# A nanobody against a sporulation and cell division repeat protein

The starting design is a nanobody that lays its CDR3 loop along the target and presses a patch of framework against the surface beside it. The target is a sporulation and cell division repeat protein from Enterobacterales, or possibly one domain of it.

Target sequence: MEPPKPKVEAPPAPKPEPKPVVEEKAAPTGKAYVVQLGALKNADKVNEIVGKLRGAGYRVYTSPSTPVQGKITRILVGPDASKDKLKGSLGELKQLSGLSGVVMGYTPN

Starting nanobody: EVQLQESGGGLVQAGGSLRLSCAASGRTDSIYYFGWFRQAPGKEREFVAEINVGGGSTYYADSVKGRFTISRDNAKNTVYLQMNSLKPEDTAVYYCAAADLYTYRYTYWGQGTQVTVSS

Backbone model:
Amino acid sequence: MEPPKPKVEAPPAPKPEPKPVVEEKAAPTGKAYVVQLGALKNADKVNEIVGKLRGAGYRVYTSPSTPVQGKITRILVGPDASKDKLKGSLGELKQLSGLSGVVMGYTPN
Amino acid sequence: EVQLQESGGGLVQAGGSLRLSCAASGRTDSIYYFGWFRQAPGKEREFVAEINVGGGSTYYADSVKGRFTISRDNAKNTVYLQMNSLKPEDTAVYYCAAADLYTYRYTYWGQGTQVTVSS
Repeated sequence: MEPPKPKVEAPPAPKPEPKPVVEEKAAPTGKAYVVQLGALKNADKVNEIVGKLRGAGYRVYTSPSTPVQGKITRILVGPDASKDKLKGSLGELKQLSGLSGVVMGYTPN
Repeated sequence: EVQLQESGGGLVQAGGSLRLSCAASGRTDSIYYFGWFRQAPGKEREFVAEINVGGGSTYYADSVKGRFTISRDNAKNTVYLQMNSLKPEDTAVYYCAAADLYTYRYTYWGQGTQVTVSS
């Protein structure tokens, strides 16, 4: 499973040659974690929450990566190798989003 | 550690263009994401754009899509924000930021550069 990437909304074709770093550097083999903040059907609310979190400097993902009104979109923060750092952020995440998050495992790749 | 230094801010008339630069120095090997943020007086800081160093994928805030372009010079550890069709609403202090892979938030921040767009 790979980290979420920007949607095709920014439509340039894939770069002619990815940076060599993409494959050859050792990917971390250790475990990582995310916070799942919530699962919402209101796409505008998802976008609002994501905007607030990103403005505060959080790295935020949605699943699916494009919210669709009426369909479940999950809001996720991370990944991070430190479970404790993510747990320590739950209070601020609640204040910014209005959502109580759950820390869960995330496997890179 | 990592230091980020913004440059290129200034005063510009609406409809004009500016290019911001962010030079990264120090232990930059672990940086995977670069971002631009901005904060106008009396407002919360907002995300503007992000680029990753792997495939060069980019994200933009809706308010700047089609007008701003984030890009990176791999050889110089420098990130750029090309700002076109500037509006008075783009007036803010612009901050460069960076994060390592598997880091849940941006941890390295520049001191900011002022952009003022006059009507």

Residues are numbered sequentially along each chain, not by an antibody scheme. Every structure and outcome here is computed, with no laboratory measurement behind it.

In CDR3, T103, Y104 and Y106 form backbone hydrogen bonds with the target's P79, R59 and G57, respectively. The Y104 ring sits among target Y58, V77, D80, K85 and L86. On either side, Y102 rests against target prolines and R105 forms a salt bridge with target E92.

The binder's Y33 and E50 both engage target R59, while framework residues F37, R45 and F47 cover the target from R54 to G57. This design is the first running best, and each candidate is made from the running best of the moment.

## The residues around target R59

The first candidate combines Y33→D and R105→W, and predicted binding is much weaker. Y33, in CDR1, normally packs against target R59 and hydrogen-bonds to it. Aspartate offers a complementary charge but less reach, and tryptophan cannot replace the salt bridge to target E92. The candidate has no reliable placement on the target, so either loss could matter.

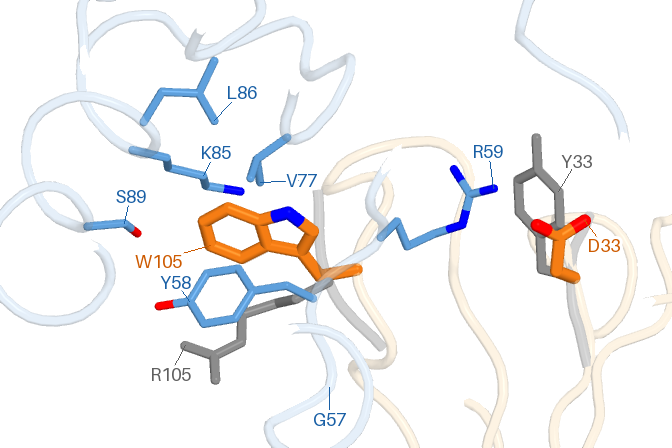
R105→W and Y33→D overlaid on the earlier pose, with old side chains in gray, new ones in orange, and target residues including Y58 and R59 in blue. Here and below, any dashes link polar atoms that lie close in one sampled model; the text goes by what most predictions agree on, which may be fewer bonds.

With Y59→L and Y106→I, computed binding drops sharply. The binder's Y59, in CDR2, only grazes target R54, whereas Y106 lies against target R59 and pairs with the target backbone. Branched isoleucine may fit that spot poorly, though the new pose is uncertain and neither change is isolated.

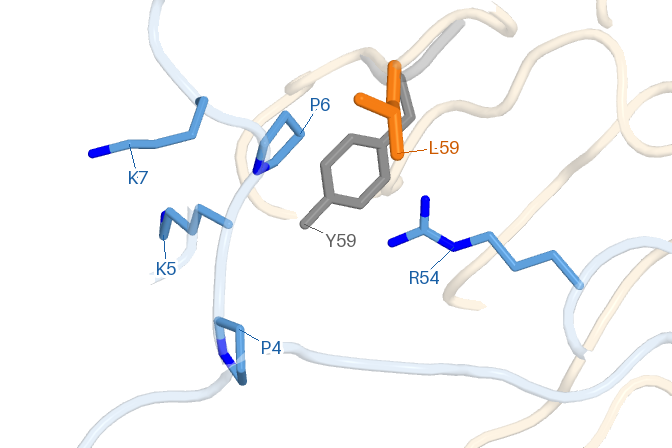
Y59→L overlaid on the earlier pose, near target R54 and P4 to K7.

Next come G55→S, A99→R and Y102→L, whose predicted effect is strongly negative. The binder's G55 has no steady contact, A99 brushes target R59, and Y102 covers target P28, P79 and P108. No dependable pose emerges. Placing another arginine beside R59 is one plausible cause.

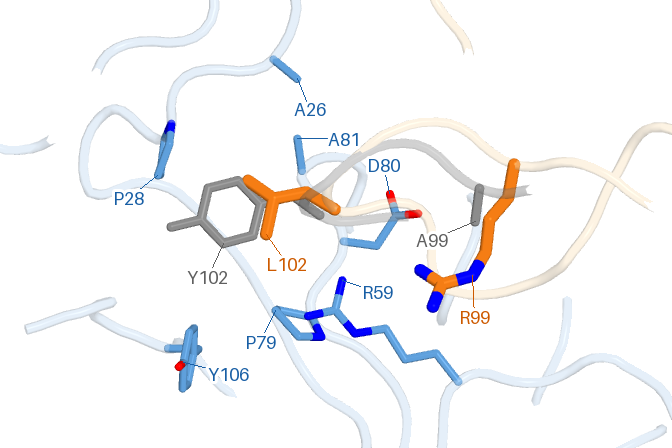
Y102→L and A99→R with target P28, R59 and P79.

Pairing Y33→M with Y59→F is expected to reduce affinity greatly. Both changes remove a hydroxyl, and methionine also gives up the ring that meets target R59. That may loosen the hold on the arginine, but the new contacts cannot be read with confidence.

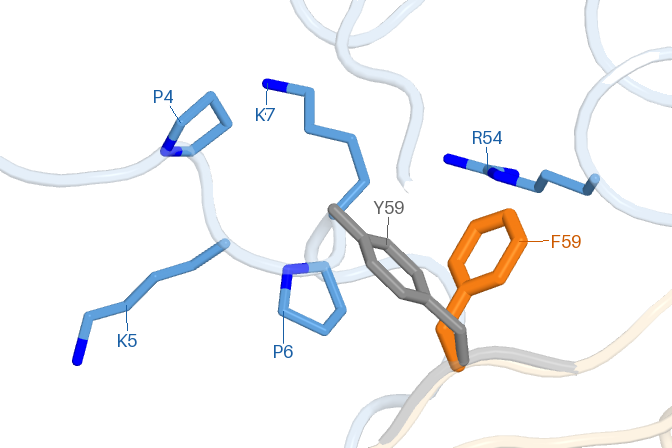
Y59→F on the earlier pose, with target P6, K7 and R54.

Y33→N, V53→I and Y106→G together send computed binding far down. V53, in CDR2, has no steady partner, but both tyrosines flank target R59. Losing their rings, and gaining a flexible glycine where the backbones pair, could explain why the binder finds no settled position.

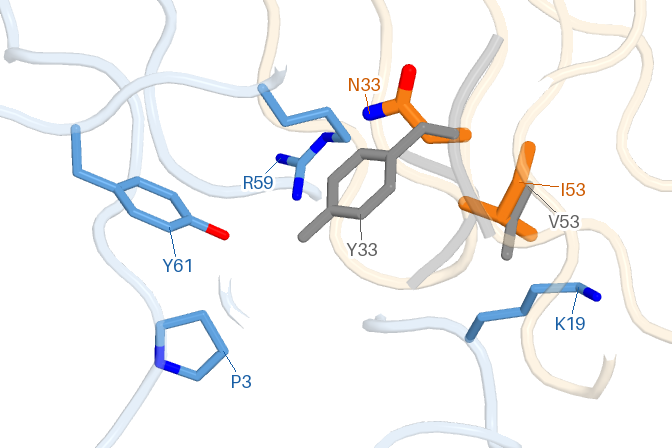
Y33→N and V53→I on the earlier pose, with target R59 and Y61.

A99→L alone makes predicted binding much weaker. This CDR3 alanine only just reaches target R59, and with leucine the complex becomes uncertain. A larger side chain may be hard to accommodate with the loop and its neighbors arranged as they are here.

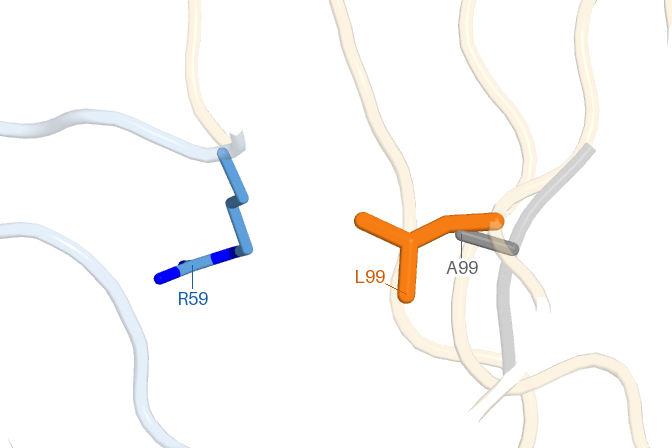
A99→L beside target R59.

For E50→Q with R105→D, the predicted effect is large and negative. Glutamine removes the CDR2 charge that pairs with target R59, and aspartate puts a negative charge where arginine meets target E92. Poorer charge matching is a reasonable inference, without a trustworthy pose to confirm it. The starting design remains the running best.

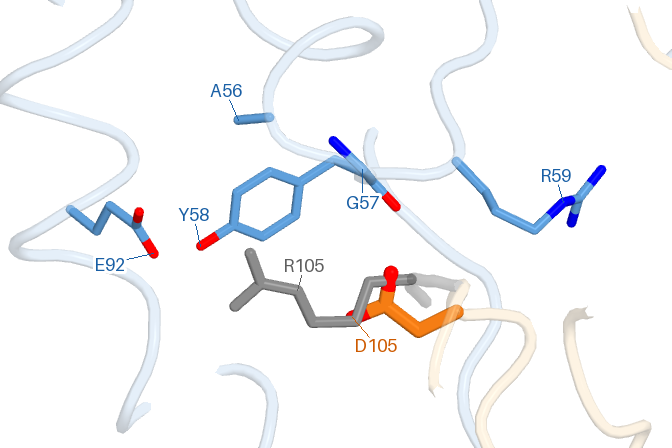
R105→D on the earlier pose, with target A56, Y58 and E92.

## The CDR3 tyrosines and nearby loops

Y102→L by itself leaves computed binding about level. Leucine keeps the packing against target P28 and P79, trades P108 for A81, and gains a backbone hydrogen bond to A81. The pose shifts, bringing binder Y32 against target V21. An aromatic ring seems dispensable here, but the change is not carried forward.

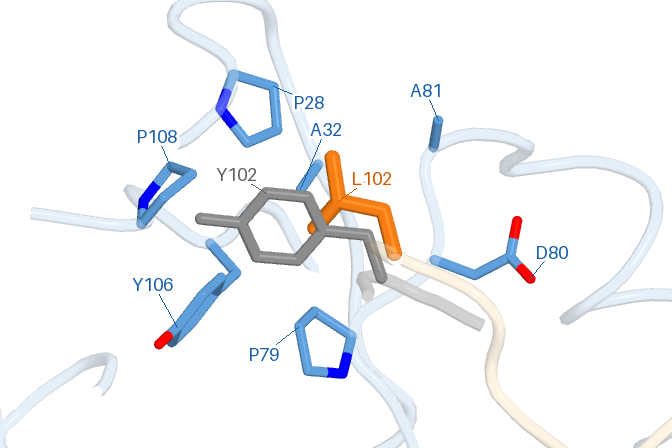
Y102→L among target P28, P79, A81 and P108.

When G56→Y accompanies Y102→L, predicted binding is weaker. In the shifted pose, leucine still meets target P28 and P79, while the new CDR2 tyrosine merely skims target E17. Since Y102→L alone is neutral, the cost probably comes from replacing the glycine.

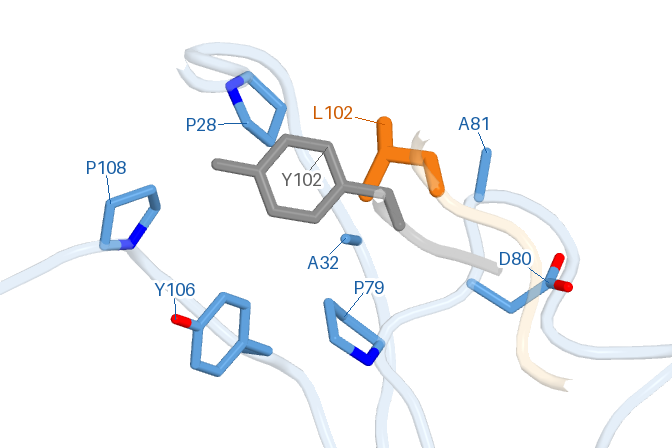
Y102→L with target P28, A32 and P79.

Y106→H is expected to reduce affinity steeply. The tyrosine bonds to target G57 through its backbone and leans on target R59. Histidine could in principle keep that bond, yet no reliable pose results, suggesting that the larger ring helps seat this end of the loop.

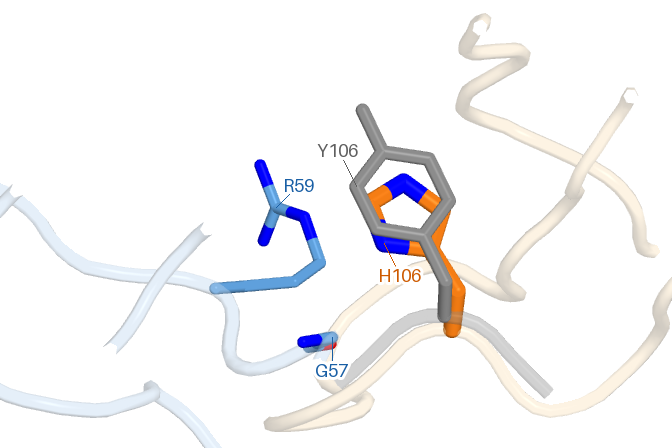
Y106→H beside target G57 and R59.

Computed binding goes down with F34→M and Y102→L. The binder moves, and leucine now lies against target A32, P79 and A81. Position 34 in CDR1 has no steady target contact before or after, so any harm is likely indirect, perhaps through the nanobody's own packing.

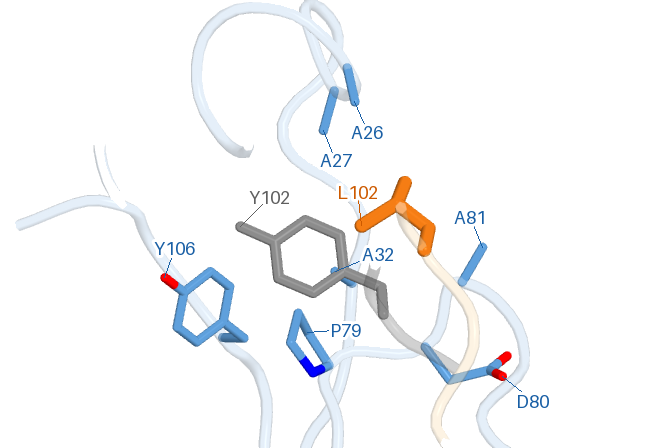
Y102→L near target A32, P79 and A81.

Y102→K has a strongly negative predicted effect. The tyrosine's contacts with target P28, P79 and P108 give way to an uncertain complex. Given that leucine is tolerated, this proline-rich patch appears to prefer a hydrophobic partner to a charged one.

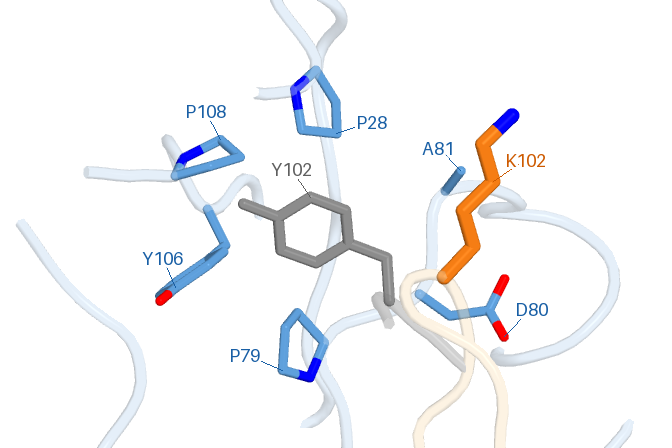
Y102→K on the earlier pose, facing target P28, P79 and P108.

## The center of CDR3 and the tip of CDR2

With T103→S, predicted binding is stronger. Threonine's backbone hydrogen bond to target P79 disappears as the pose shifts, and serine makes only light contact with target R59, P79 and D80. These contacts do not explain the gain. The candidate becomes the running best.

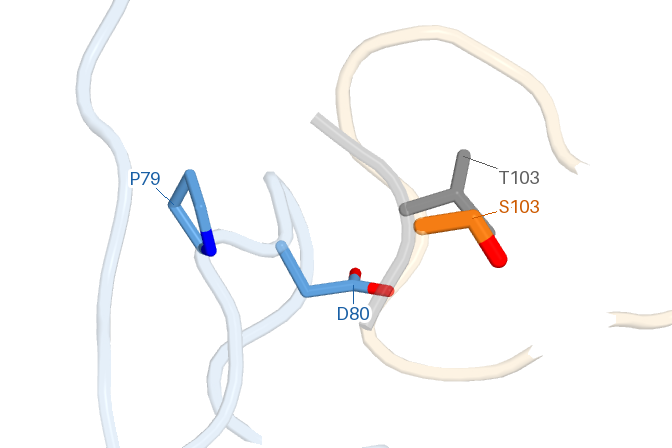
T103→S beside target P79 and D80.

On that background, G54→L lowers computed binding. Neither residue at this CDR2 position touches the target consistently, although the pose moves. The loop may need glycine's backbone freedom, and G54 stays.

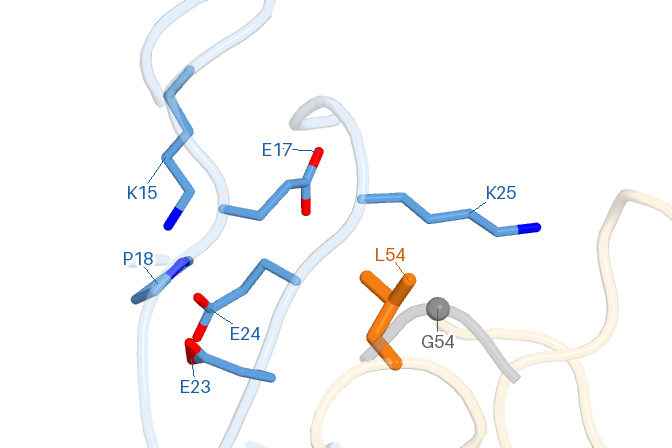
G54→L with target residues including K15, E17 and E23.

The combination of A99→L, Y102→L and Y104→H is expected to enhance affinity. H104 keeps the tyrosine's packing partners and backbone bonds, and adds hydrogen bonds to target D80 and S89. A compact ring that can both donate and accept hydrogen bonds plausibly suits this partly polar pocket. L102 packs against target P28 and A81 and pairs with the A81 backbone.

L99 now presses on target R59, while binder Y33 and E50 lose their hold on it. The leucine that is so costly alone may fit because the pose has rearranged. No single change can take the credit, and all three join S103 in the running best.

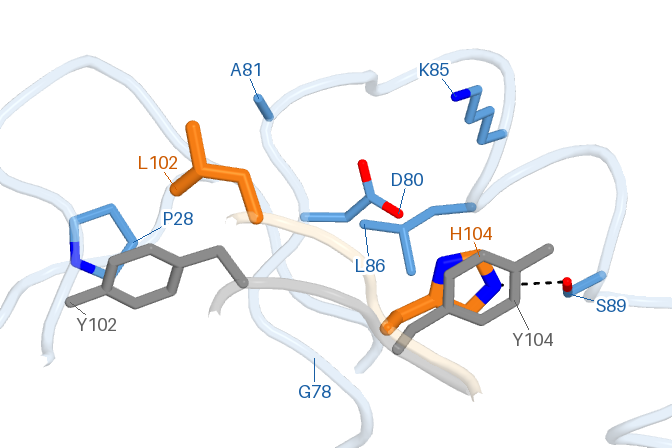
Y104→H and Y102→L with target P28, D80, A81 and S89.

L102→Y, H104→G and R105→K make predicted binding far weaker. Tyrosine returns to a position where it has been tolerated, and lysine keeps the charge that pairs with target E92. Glycine, however, removes the ring between target Y58, D80 and L86. That is the likeliest cause, though the changes come together and leave no dependable pose. None is kept.

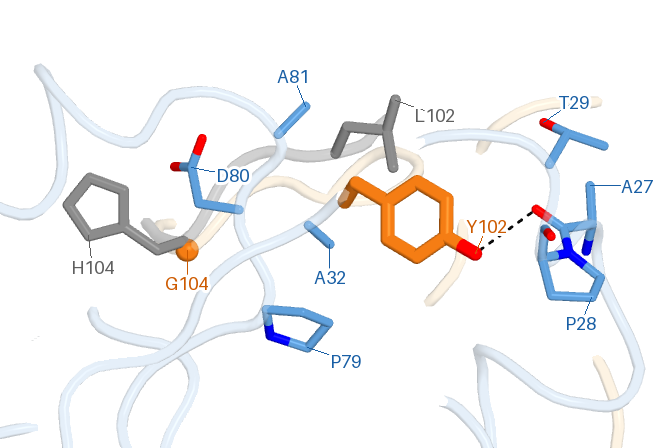
H104→G and L102→Y near target P28, P79, D80 and A81.

## CDR1 and the flanks of CDR3

Computed binding goes up with Y32→E and L101→I. In the running best, Y32 packs against target R59, and glutamate turns that contact into a salt bridge as the pose shifts. Position 101 has no steady contact either way. Giving R59 an acidic partner again is an appealing explanation, although the changes are not tested separately. Both are carried forward.

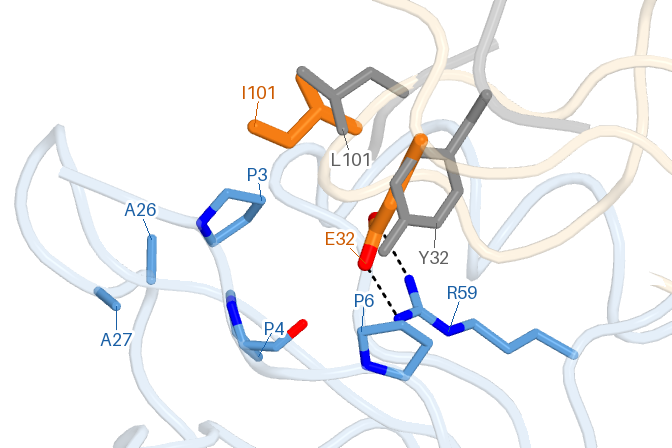
Y32→E and L101→I with target A26, A27 and R59.

For I101→P and T107→G, the predicted effect is roughly neutral. Proline just reaches target R59, and position 107 still has no steady partner. The shifted pose adds hydrogen bonds from the binder's S103 backbone to target R59 and from R105 to target Y58, without a net gain. The running best stands.

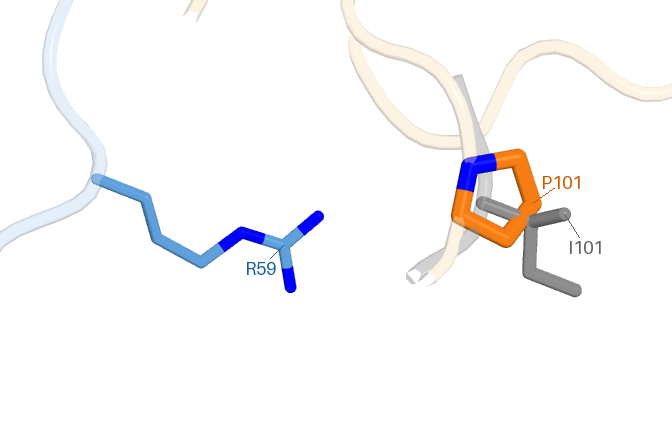
I101→P beside target R59, with the earlier binder overlaid on the new pose.

## The whole interface

The best design overall carries Y32→E, A99→L, L101→I, Y102→L, T103→S and Y104→H. Its predicted binding is much stronger than the starting design's, and its interface is modelled with confidence.

Final nanobody: EVQLQESGGGLVQAGGSLRLSCAASGRTDSIEYFGWFRQAPGKEREFVAEINVGGGSTYYADSVKGRFTISRDNAKNTVYLQMNSLKPEDTAVYYCAALDILSHRYTYWGQGTQVTVSS

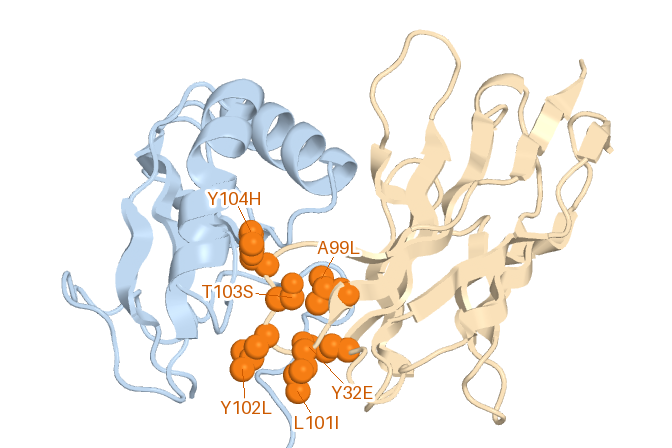
The final complex, with the target in pale blue, the binder in pale orange and the changed side chains as orange spheres.

The predictions favor a CDR3 whose backbone pairs with target G57, R59 and A81. Along that loop, they favor a hydrophobic residue at 102, serine over threonine at 103, and tyrosine at 106. Position 104 appears to need a ring, with histidine able to hydrogen-bond to target D80 and S89. R105 stays against target Y58, although its replacements are only tested alongside other changes.

Every running best gives target R59 or its surroundings close company: Y33 and E50 at first, and an acidic E32 in the end. Next to it, the binder's F37, R45, F47, Y59 and W109 cover target R54 to G57 with aromatic packing and hydrogen bonds.

The predictions argue against lysine at binder position 102, histidine at 106, and bulky replacements for the CDR2 glycines at 54 and 56. Candidates that strip the ring from 104 or replace Y33 in the starting pose also fare poorly. Extra bulk at 99 depends on context, since leucine is favored there only in company with other CDR3 changes.